Student: How can a nanobody cover the greasy side chains of lipoprotein LpqN while satisfying the charged and polar groups among them?

The target is: MDDPKAPAVKIPVPAGWSTVDKDKLPDYAFEALVYGAPEFAADPPNVVALWSKLSGQVDPRKILELAPGELRNLPNYVPTNAGEAGTLGGHPSYTLGGTFVRGGATRSIAQTTIEVPAPDGLYVLQLNFDGPVAASQVLAAATDEIDRGTTITDPSSS

The starting binder is: QVQLQESGGGLVQAGGSLRLSCAASGRPDIIPAMGWFRQAPGKEREFVAAIRLFLGITKYVDSVKGRFTISRDNSKNTVYLEMNSLKPEDTAVYYCGAAEFFLGLEFREDMVDYWGQGTQVTVSS

The predicted pose of the binder on its target:
Amino acid sequence: MDDPKAPAVKIPVPAGWSTVDKDKLPDYAFEALVYGAPEFAADPPNVVALWSKLSGQVDPRKILELAPGELRNLPNYVPTNAGEAGTLGGHPSYTLGGTFVRGGATRSIAQTTIEVPAPDGLYVLQLNFDGPVAASQVLAAATDEIDRGTTITDPSSS
Amino acid sequence: QVQLQESGGGLVQAGGSLRLSCAASGRPDIIPAMGWFRQAPGKEREFVAAIRLFLGITKYVDSVKGRFTISRDNSKNTVYLEMNSLKPEDTAVYYCGAAEFFLGLEFREDMVDYWGQGTQVTVSS
Repeated sequence: MDDPKAPAVKIPVPAGWSTVDKDKLPDYAFEALVYGAPEFAADPPNVVALWSKLSGQVDPRKILELAPGELRNLPNYVPTNAGEAGTLGGHPSYTLGGTFVRGGATRSIAQTTIEVPAPDGLYVLQLNFDGPVAASQVLAAATDEIDRGTTITDPSSS
Repeated sequence: QVQLQESGGGLVQAGGSLRLSCAASGRPDIIPAMGWFRQAPGKEREFVAAIRLFLGITKYVDSVKGRFTISRDNSKNTVYLEMNSLKPEDTAVYYCGAAEFFLGLEFREDMVDYWGQGTQVTVSS
């Protein structure tokens, strides 16, 4: 993220995972990780970290209320958990996960959404964990480690 | 089922402006992302802009950054593309696309689940 007013975020890199070069990321992603096992080389388990800058007045409760819809409305979505409100890096968060079908294949997916207020609006971090269902244990372990180990330096807290 | 209807295309002189609209109907609640692609004569269809409908995240192809703005009106289930400072190379059929899955990777043509019929934009020099 190139905005100097944005929160600073540090994401741990679990064993067996590696970072994707910053020049290969989409504009709205600030970090991505891939799991380097040969059996998944054609479709690596991945984590994509997004920051969203929202301007104006936004009700944070509606964002955490609505963000799970990105997963729950996926084709043939089957939850592996009911979803959980919590905190990450000292900020309100919501985490859920499950499986869904895309392109005839079952995929494992999880998402953690975190809200970080800033002077110029609301910043929303999303950690998106995605991969083949055969990698579900690898993804679950990475989700746990990344959710617990991610730190956020809030620009409003200087 | 989601149906997409584009409108707002037309003929405009270079330097001019147009606003495209794409209205979603049927099941717009299952769509986290929408965007615009364009296809010039004899060219492959290319990405122009996308927006995540719940959170408002936008992305643009480099050639339109600073000139085009994608936006949404969730109360009308409609996405807009404001096109300013138009150039002859912007001439194309513009297609609205919608995806049921969009988690932080590029909004590629192969990720689009529903397409509109297209609207012609012609920029004369």

Tutor: Burying nonpolar surface generally helps, but polar groups that lose water need new partners. All structures and outcomes here are predictions, with no affinity measurements behind them. Each mutant is compared with the template, the best design so far. Numbering is sequential along each chain, without an antibody scheme.

Student: What does F102R do in CDR3?

Tutor: Predicted affinity decreases. Binder Phe102 rests against target Tyr28, and arginine probably replaces that aromatic contact poorly. The mutant has no reliable pose, so its contacts are unknown.

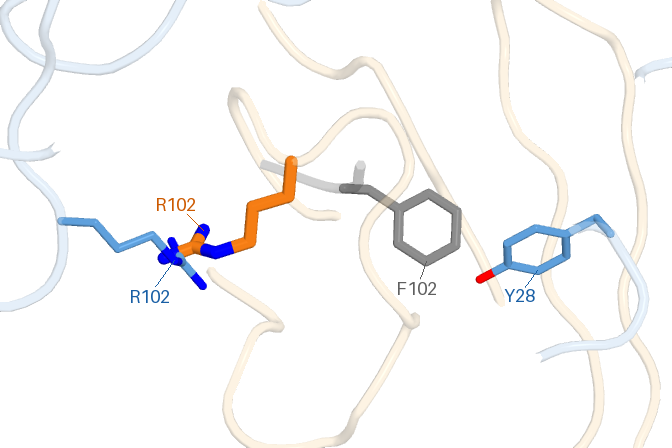
F102R overlaid on the template pose near target Tyr28 and Arg102, with the old side chain gray, the new orange and target residues blue. Throughout, dashed lines are the polar contacts of just the one model drawn; some don't hold up in repeat predictions, and the text doesn't count them.

Student: And R52N, F54G and L55Q in CDR2?

Tutor: This mutant ranks lower. Binder Arg52 makes a salt bridge with target Glu70 and hydrogen-bonds to Gln126; binder Phe54 covers target Gly69 and Glu70, and binder Leu55 meets target Ile63. No dependable pose emerges, plausibly because charge and nonpolar bulk disappear together.

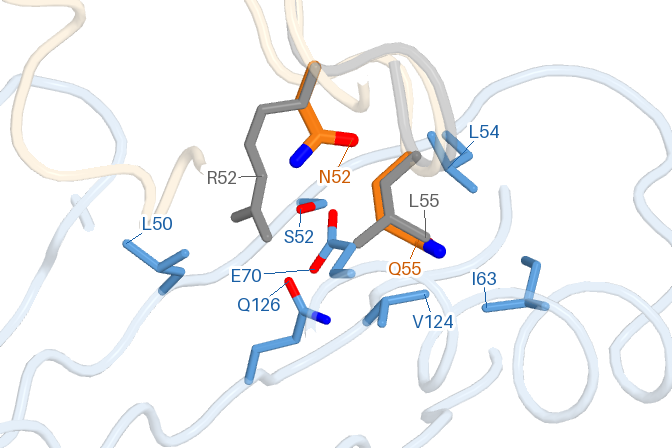
L55Q and R52N overlaid on the template pose near target Ile63, Glu70 and Gln126.

Student: What about F54H, with G104Y in CDR3?

Tutor: The pair is computed to be unfavorable. Histidine is more polar than binder Phe54, while tyrosine adds bulk where binder Gly104 grazes target Tyr28, Val48 and Leu50. The pose is uncertain, and either change could be responsible.

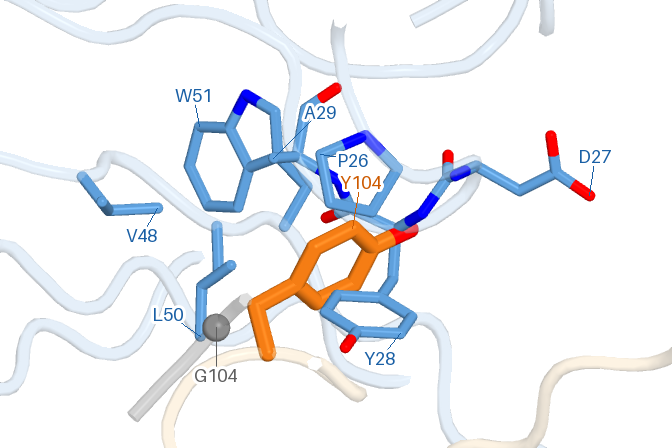
G104Y overlaid on the template pose near target Tyr28, Val48 and Leu50.

Student: How do R52S, L103T and L105F fare?

Tutor: They come out behind in the prediction. In CDR3, Leu103 contacts target Ile109 and Asn128, while binder Leu105 touches target Val48 and makes a backbone hydrogen bond to Tyr28. The new contacts are unresolved, but serine cannot preserve binder Arg52's salt bridge.

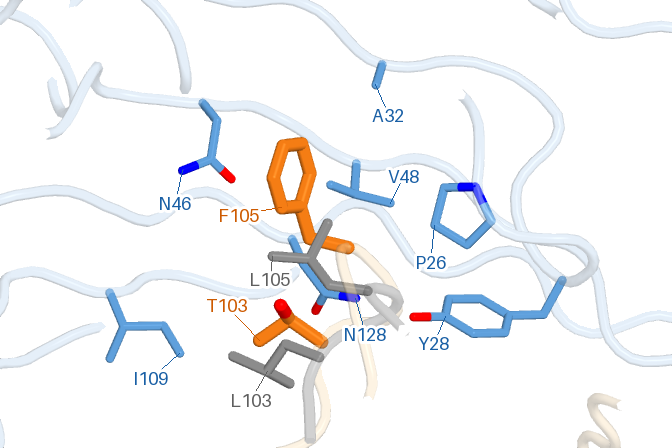
L105F and L103T near target Tyr28, Val48, Ile109 and Asn128.

Student: And F54E with L103F?

Tutor: Predicted affinity falls, and no clear pose forms. Glutamate in place of the binder's ring could repel target Glu70, while phenylalanine might crowd target Ile109.

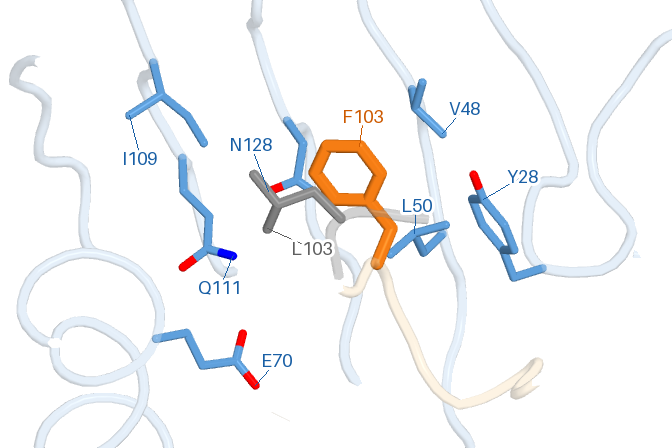
L103F near target Ile109, Gln111 and Asn128.

Student: What follows from E100L and G104M in CDR3?

Tutor: The mutant ranks lower. Binder Glu100 only brushes target Leu74 and Pro75, and binder Gly104 also makes little contact. With no trustworthy new pose, the contacts leave this unexplained.

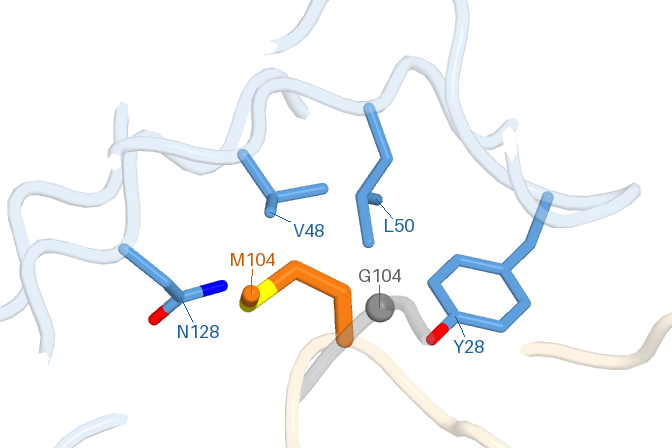
G104M near target Tyr28, Val48 and Leu50.

Student: And L55R with G104Q?

Tutor: They are computed to be unfavorable. Arginine puts a charge where binder Leu55 meets nonpolar target Ile63. That may be costly, but the pose is unresolved and glutamine's share is unknown.

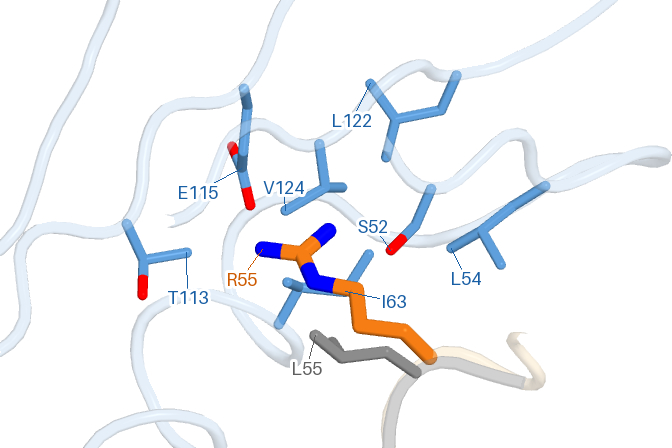
L55R overlaid on the template pose near target Ser52, Ile63 and Val124.

Student: What about P32W in CDR1, with L103V and G104R?

Tutor: Predicted affinity decreases. Binder Pro32 has no lasting contact, and the mutant cannot be placed reliably. Valine may reach target Ile109 less well than leucine, and arginine could bring charge toward greasy target Val48 and Leu50.

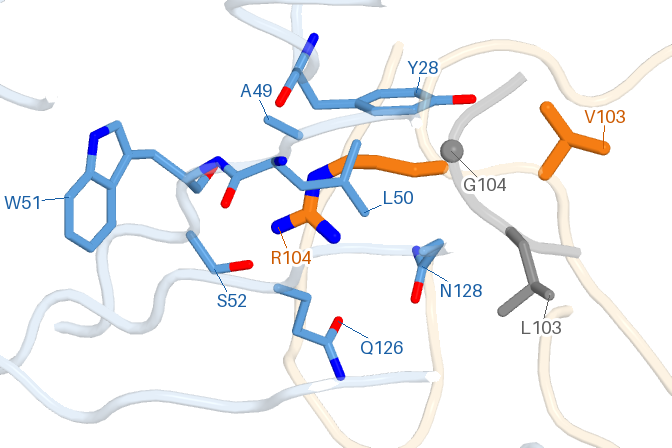
L103V and G104R overlaid on the template pose near target Tyr28, Leu50 and Asn128.

Student: What does V112I do in CDR3?

Tutor: It ranks about level. Neither side chain steadily touches the target, so the extra carbon presumably has little to offer. The starting design remains the template.

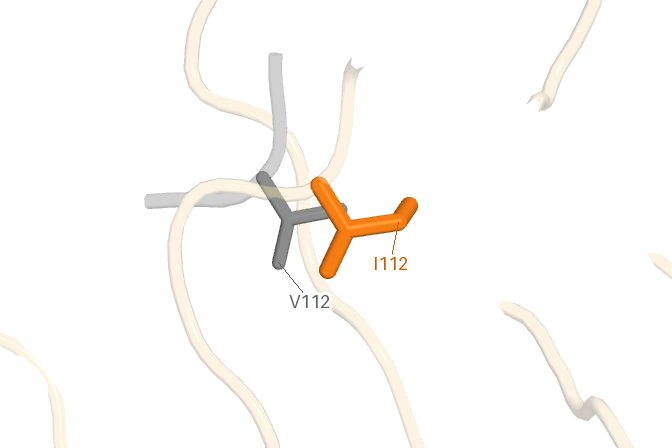
V112I, with no target residue close enough to draw.

Student: How about F54A, with F101N in CDR3?

Tutor: They come out behind in the prediction. Binder Phe101 sits among target Leu74, Phe100, Arg102 and Ile109. Removing its ring along with that of binder Phe54 probably sacrifices too much buried surface, though the new pose is uncertain.

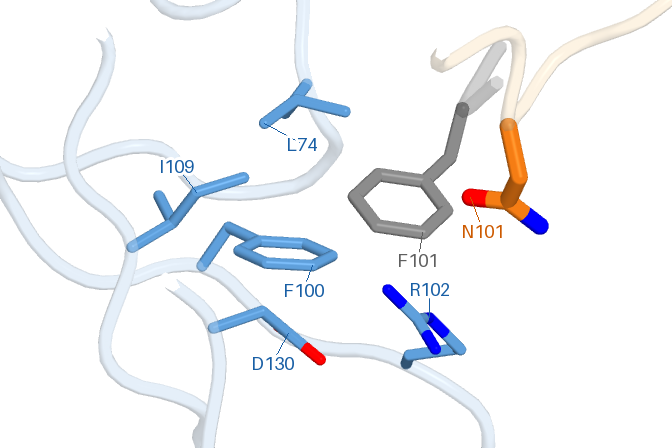
F101N near target Leu74, Phe100, Arg102 and Ile109.

Student: And P32N, with G104W and M111D in CDR3?

Tutor: Predicted affinity increases greatly, making this the template. Binder Asn32 hydrogen-bonds to target Glu70's backbone, which proline's side chain cannot do. Binder Trp104 hydrogen-bonds to target Asn46 and lies against it and Val48. Binder Asp111 makes a backbone hydrogen bond to target Arg102, which methionine only skims.

The pose also shifts: binder Phe54 gains target Leu66 and Ala67, and binder Leu55 gains a backbone hydrogen bond to target Ser52. No single change can take the credit.

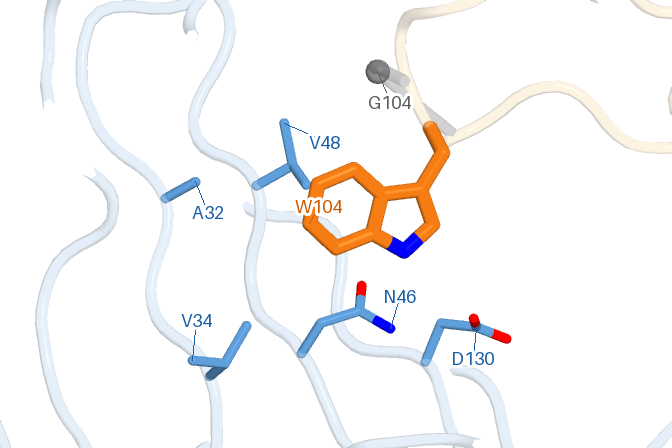
G104W near target Asn46 and Val48, with the old binder overlaid on the new pose.

Student: How about F54W and I57Y in CDR2, with L105F?

Tutor: That mutant ranks far lower. In the template, binder Phe54 nestles against target Ile63, Leu66, Ala67 and Glu70, and binder Ile57 against target Tyr28, Leu50 and Ser52. Binder Leu105 has its backbone hydrogen bond to target Tyr28. All the replacements are larger, suggesting crowding, though no credible pose confirms it.

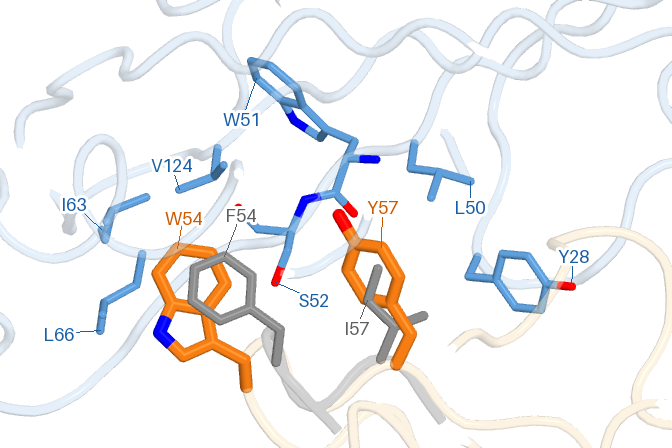
F54W and I57Y near target Tyr28, Leu50, Ile63 and Leu66.

Student: What does W104T do alone?

Tutor: Predicted affinity is about unchanged, and the template keeps tryptophan. Threonine loses the contacts with target Asn46 and Val48 and finds no steady replacement. So those contacts, however appealing they look, seem unnecessary for keeping the earlier gain.

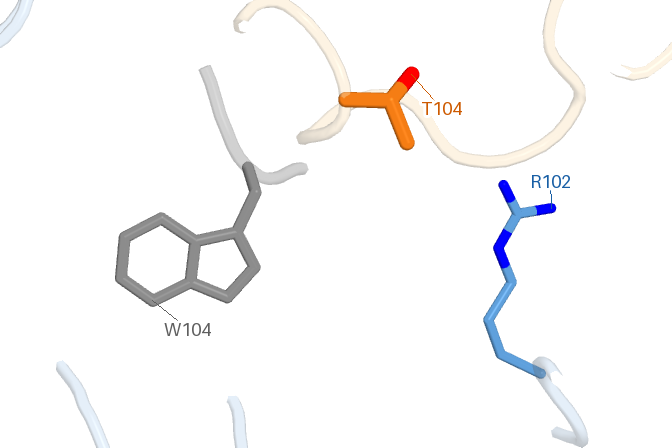
W104T with target Arg102, the old binder overlaid on the new pose.

Student: And E100R?

Tutor: It is computed to be favorable and becomes the template. Both side chains lie against target Pro75, so that contact does not explain it. Elsewhere, binder Phe102 gains target Leu71 and Leu74. Target Arg102 loses its backbone hydrogen bond with binder Asp111 and its salt bridge with binder Asp113, and binder Arg108 brings a like charge close. Perhaps the added nonpolar contact outweighs these costs.

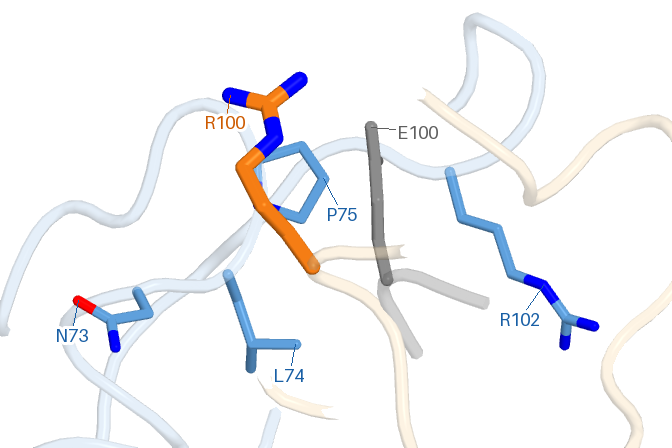
E100R near target Asn73, Leu74, Pro75 and Arg102.

Student: What happens with L55T?

Tutor: Predicted affinity decreases. Binder Leu55 fits against target Ser52, Val124 and Gln126, with a backbone hydrogen bond to that serine. Threonine only grazes target Ser52 and Gln126, probably being too short and polar to cover these strands. Binder Phe102 also loses target Leu71, though binder Phe101 gains target Leu74.

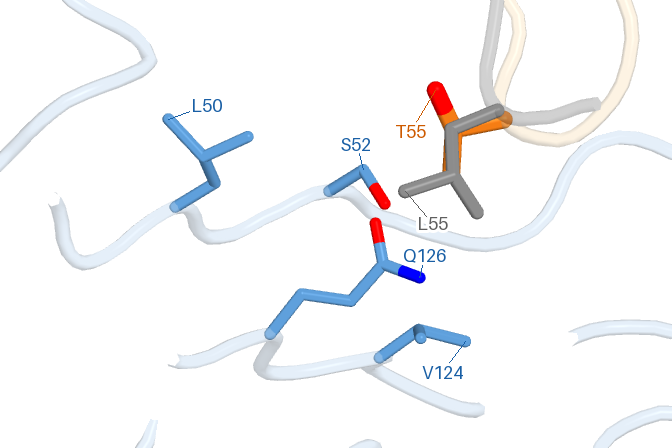
L55T near target Ser52, Val124 and Gln126.

Student: And D111S?

Tutor: It ranks lower. In this template, binder Asp111 forms a salt bridge with target Arg102, whereas serine makes no lasting contact. Binder Arg100 gains a hydrogen bond to target Asn73's backbone, and binder Arg108's charge no longer sits by target Arg102, but apparently neither makes up for the lost pairing.

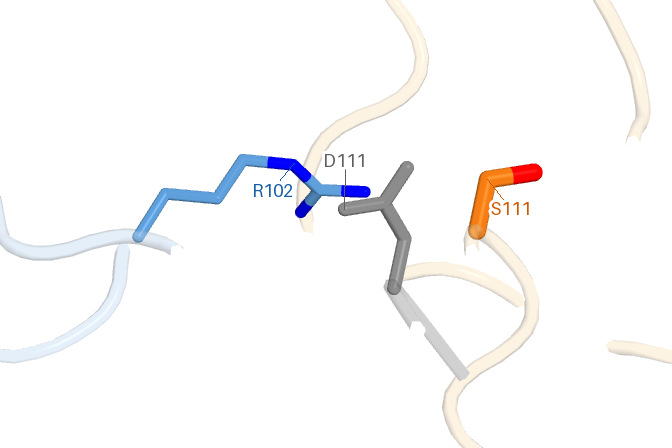
D111S near target Arg102.

Student: How do R100W and F102Y fare?

Tutor: They come out far behind in the prediction. Tryptophan keeps the contact with target Pro75, but tyrosine loses binder Phe102's hold on target Glu70, Leu71 and Leu74. The pose shifts, moving binder Phe54 from target Val58, Ile63 and Leu66 toward Gly69 and Asn73. A hydroxyl may be unwelcome beside the leucines, although tryptophan's bulk could also drive the shift.

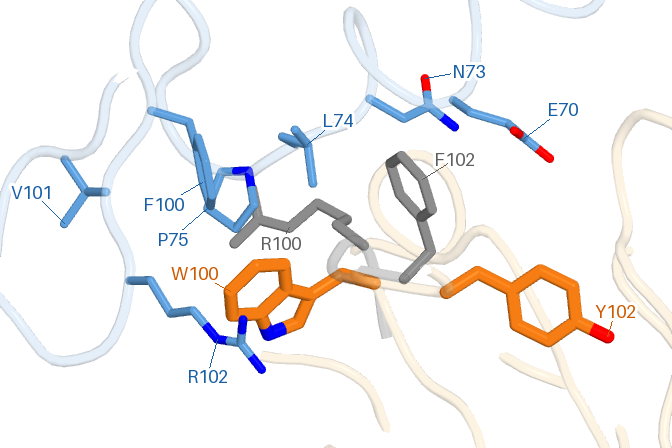
F102Y and R100W near target Glu70, Leu74 and Pro75.

Student: What about P28T in CDR1, with F101Y?

Tutor: Predicted affinity increases, and both changes enter the template. Binder position 28 has no steady contact before or after. Binder Tyr101 keeps its ring against target Phe100 and Arg102 and adds a hydrogen bond to that arginine, which also gains a backbone hydrogen bond with binder Glu106. Tyrosine looks the likelier contributor, but neither change appears alone.

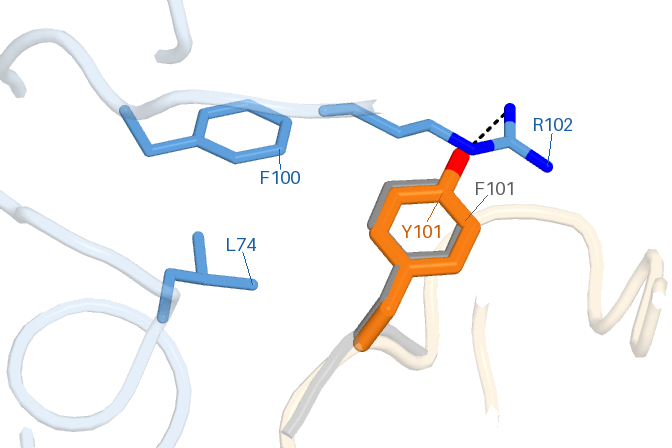
F101Y near target Leu74, Phe100 and Arg102.

Student: Which design ranks highest overall?

Tutor: This one, far above the start in the prediction. It carries P28T, P32N, E100R, F101Y, G104W and M111D.

Its sequence is: QVQLQESGGGLVQAGGSLRLSCAASGRTDIINAMGWFRQAPGKEREFVAAIRLFLGITKYVDSVKGRFTISRDNSKNTVYLEMNSLKPEDTAVYYCGAARYFLWLEFREDDVDYWGQGTQVTVSS

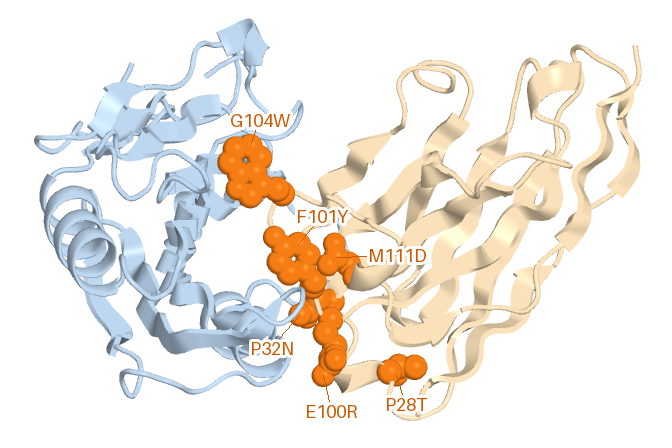
The final complex, with the target pale blue, the binder pale orange and side chains that differ from the start as orange spheres.

Student: So what does this target want from a binder?

Tutor: The predictions favor closely fitted nonpolar side chains, with polar partners among them. In CDR2, that means Phe54 against the target's helical Ile63, Leu66 and Ala67, with binder Leu55 and Ile57 covering the strands. In CDR3, it means an aromatic ring at 101 against target Phe100 and Arg102, binder Phe102 beside target Leu74, and binder Leu103 against target Ile109.

For the polar groups, they favor binder Arg52 and Asn32 at target Glu70, and binder Asp111, Glu106 and Tyr101 around target Arg102. Arginine is preferred to glutamate at binder position 100, while 104 accepts tryptophan or threonine.

They disfavor trading binder Leu55 for a short polar residue, removing the charge at 111, or putting arginine at 102. Mutants that shrink, enlarge or add polarity to binder Phe54 also rank lower, though that evidence is weaker because other changes always come with them.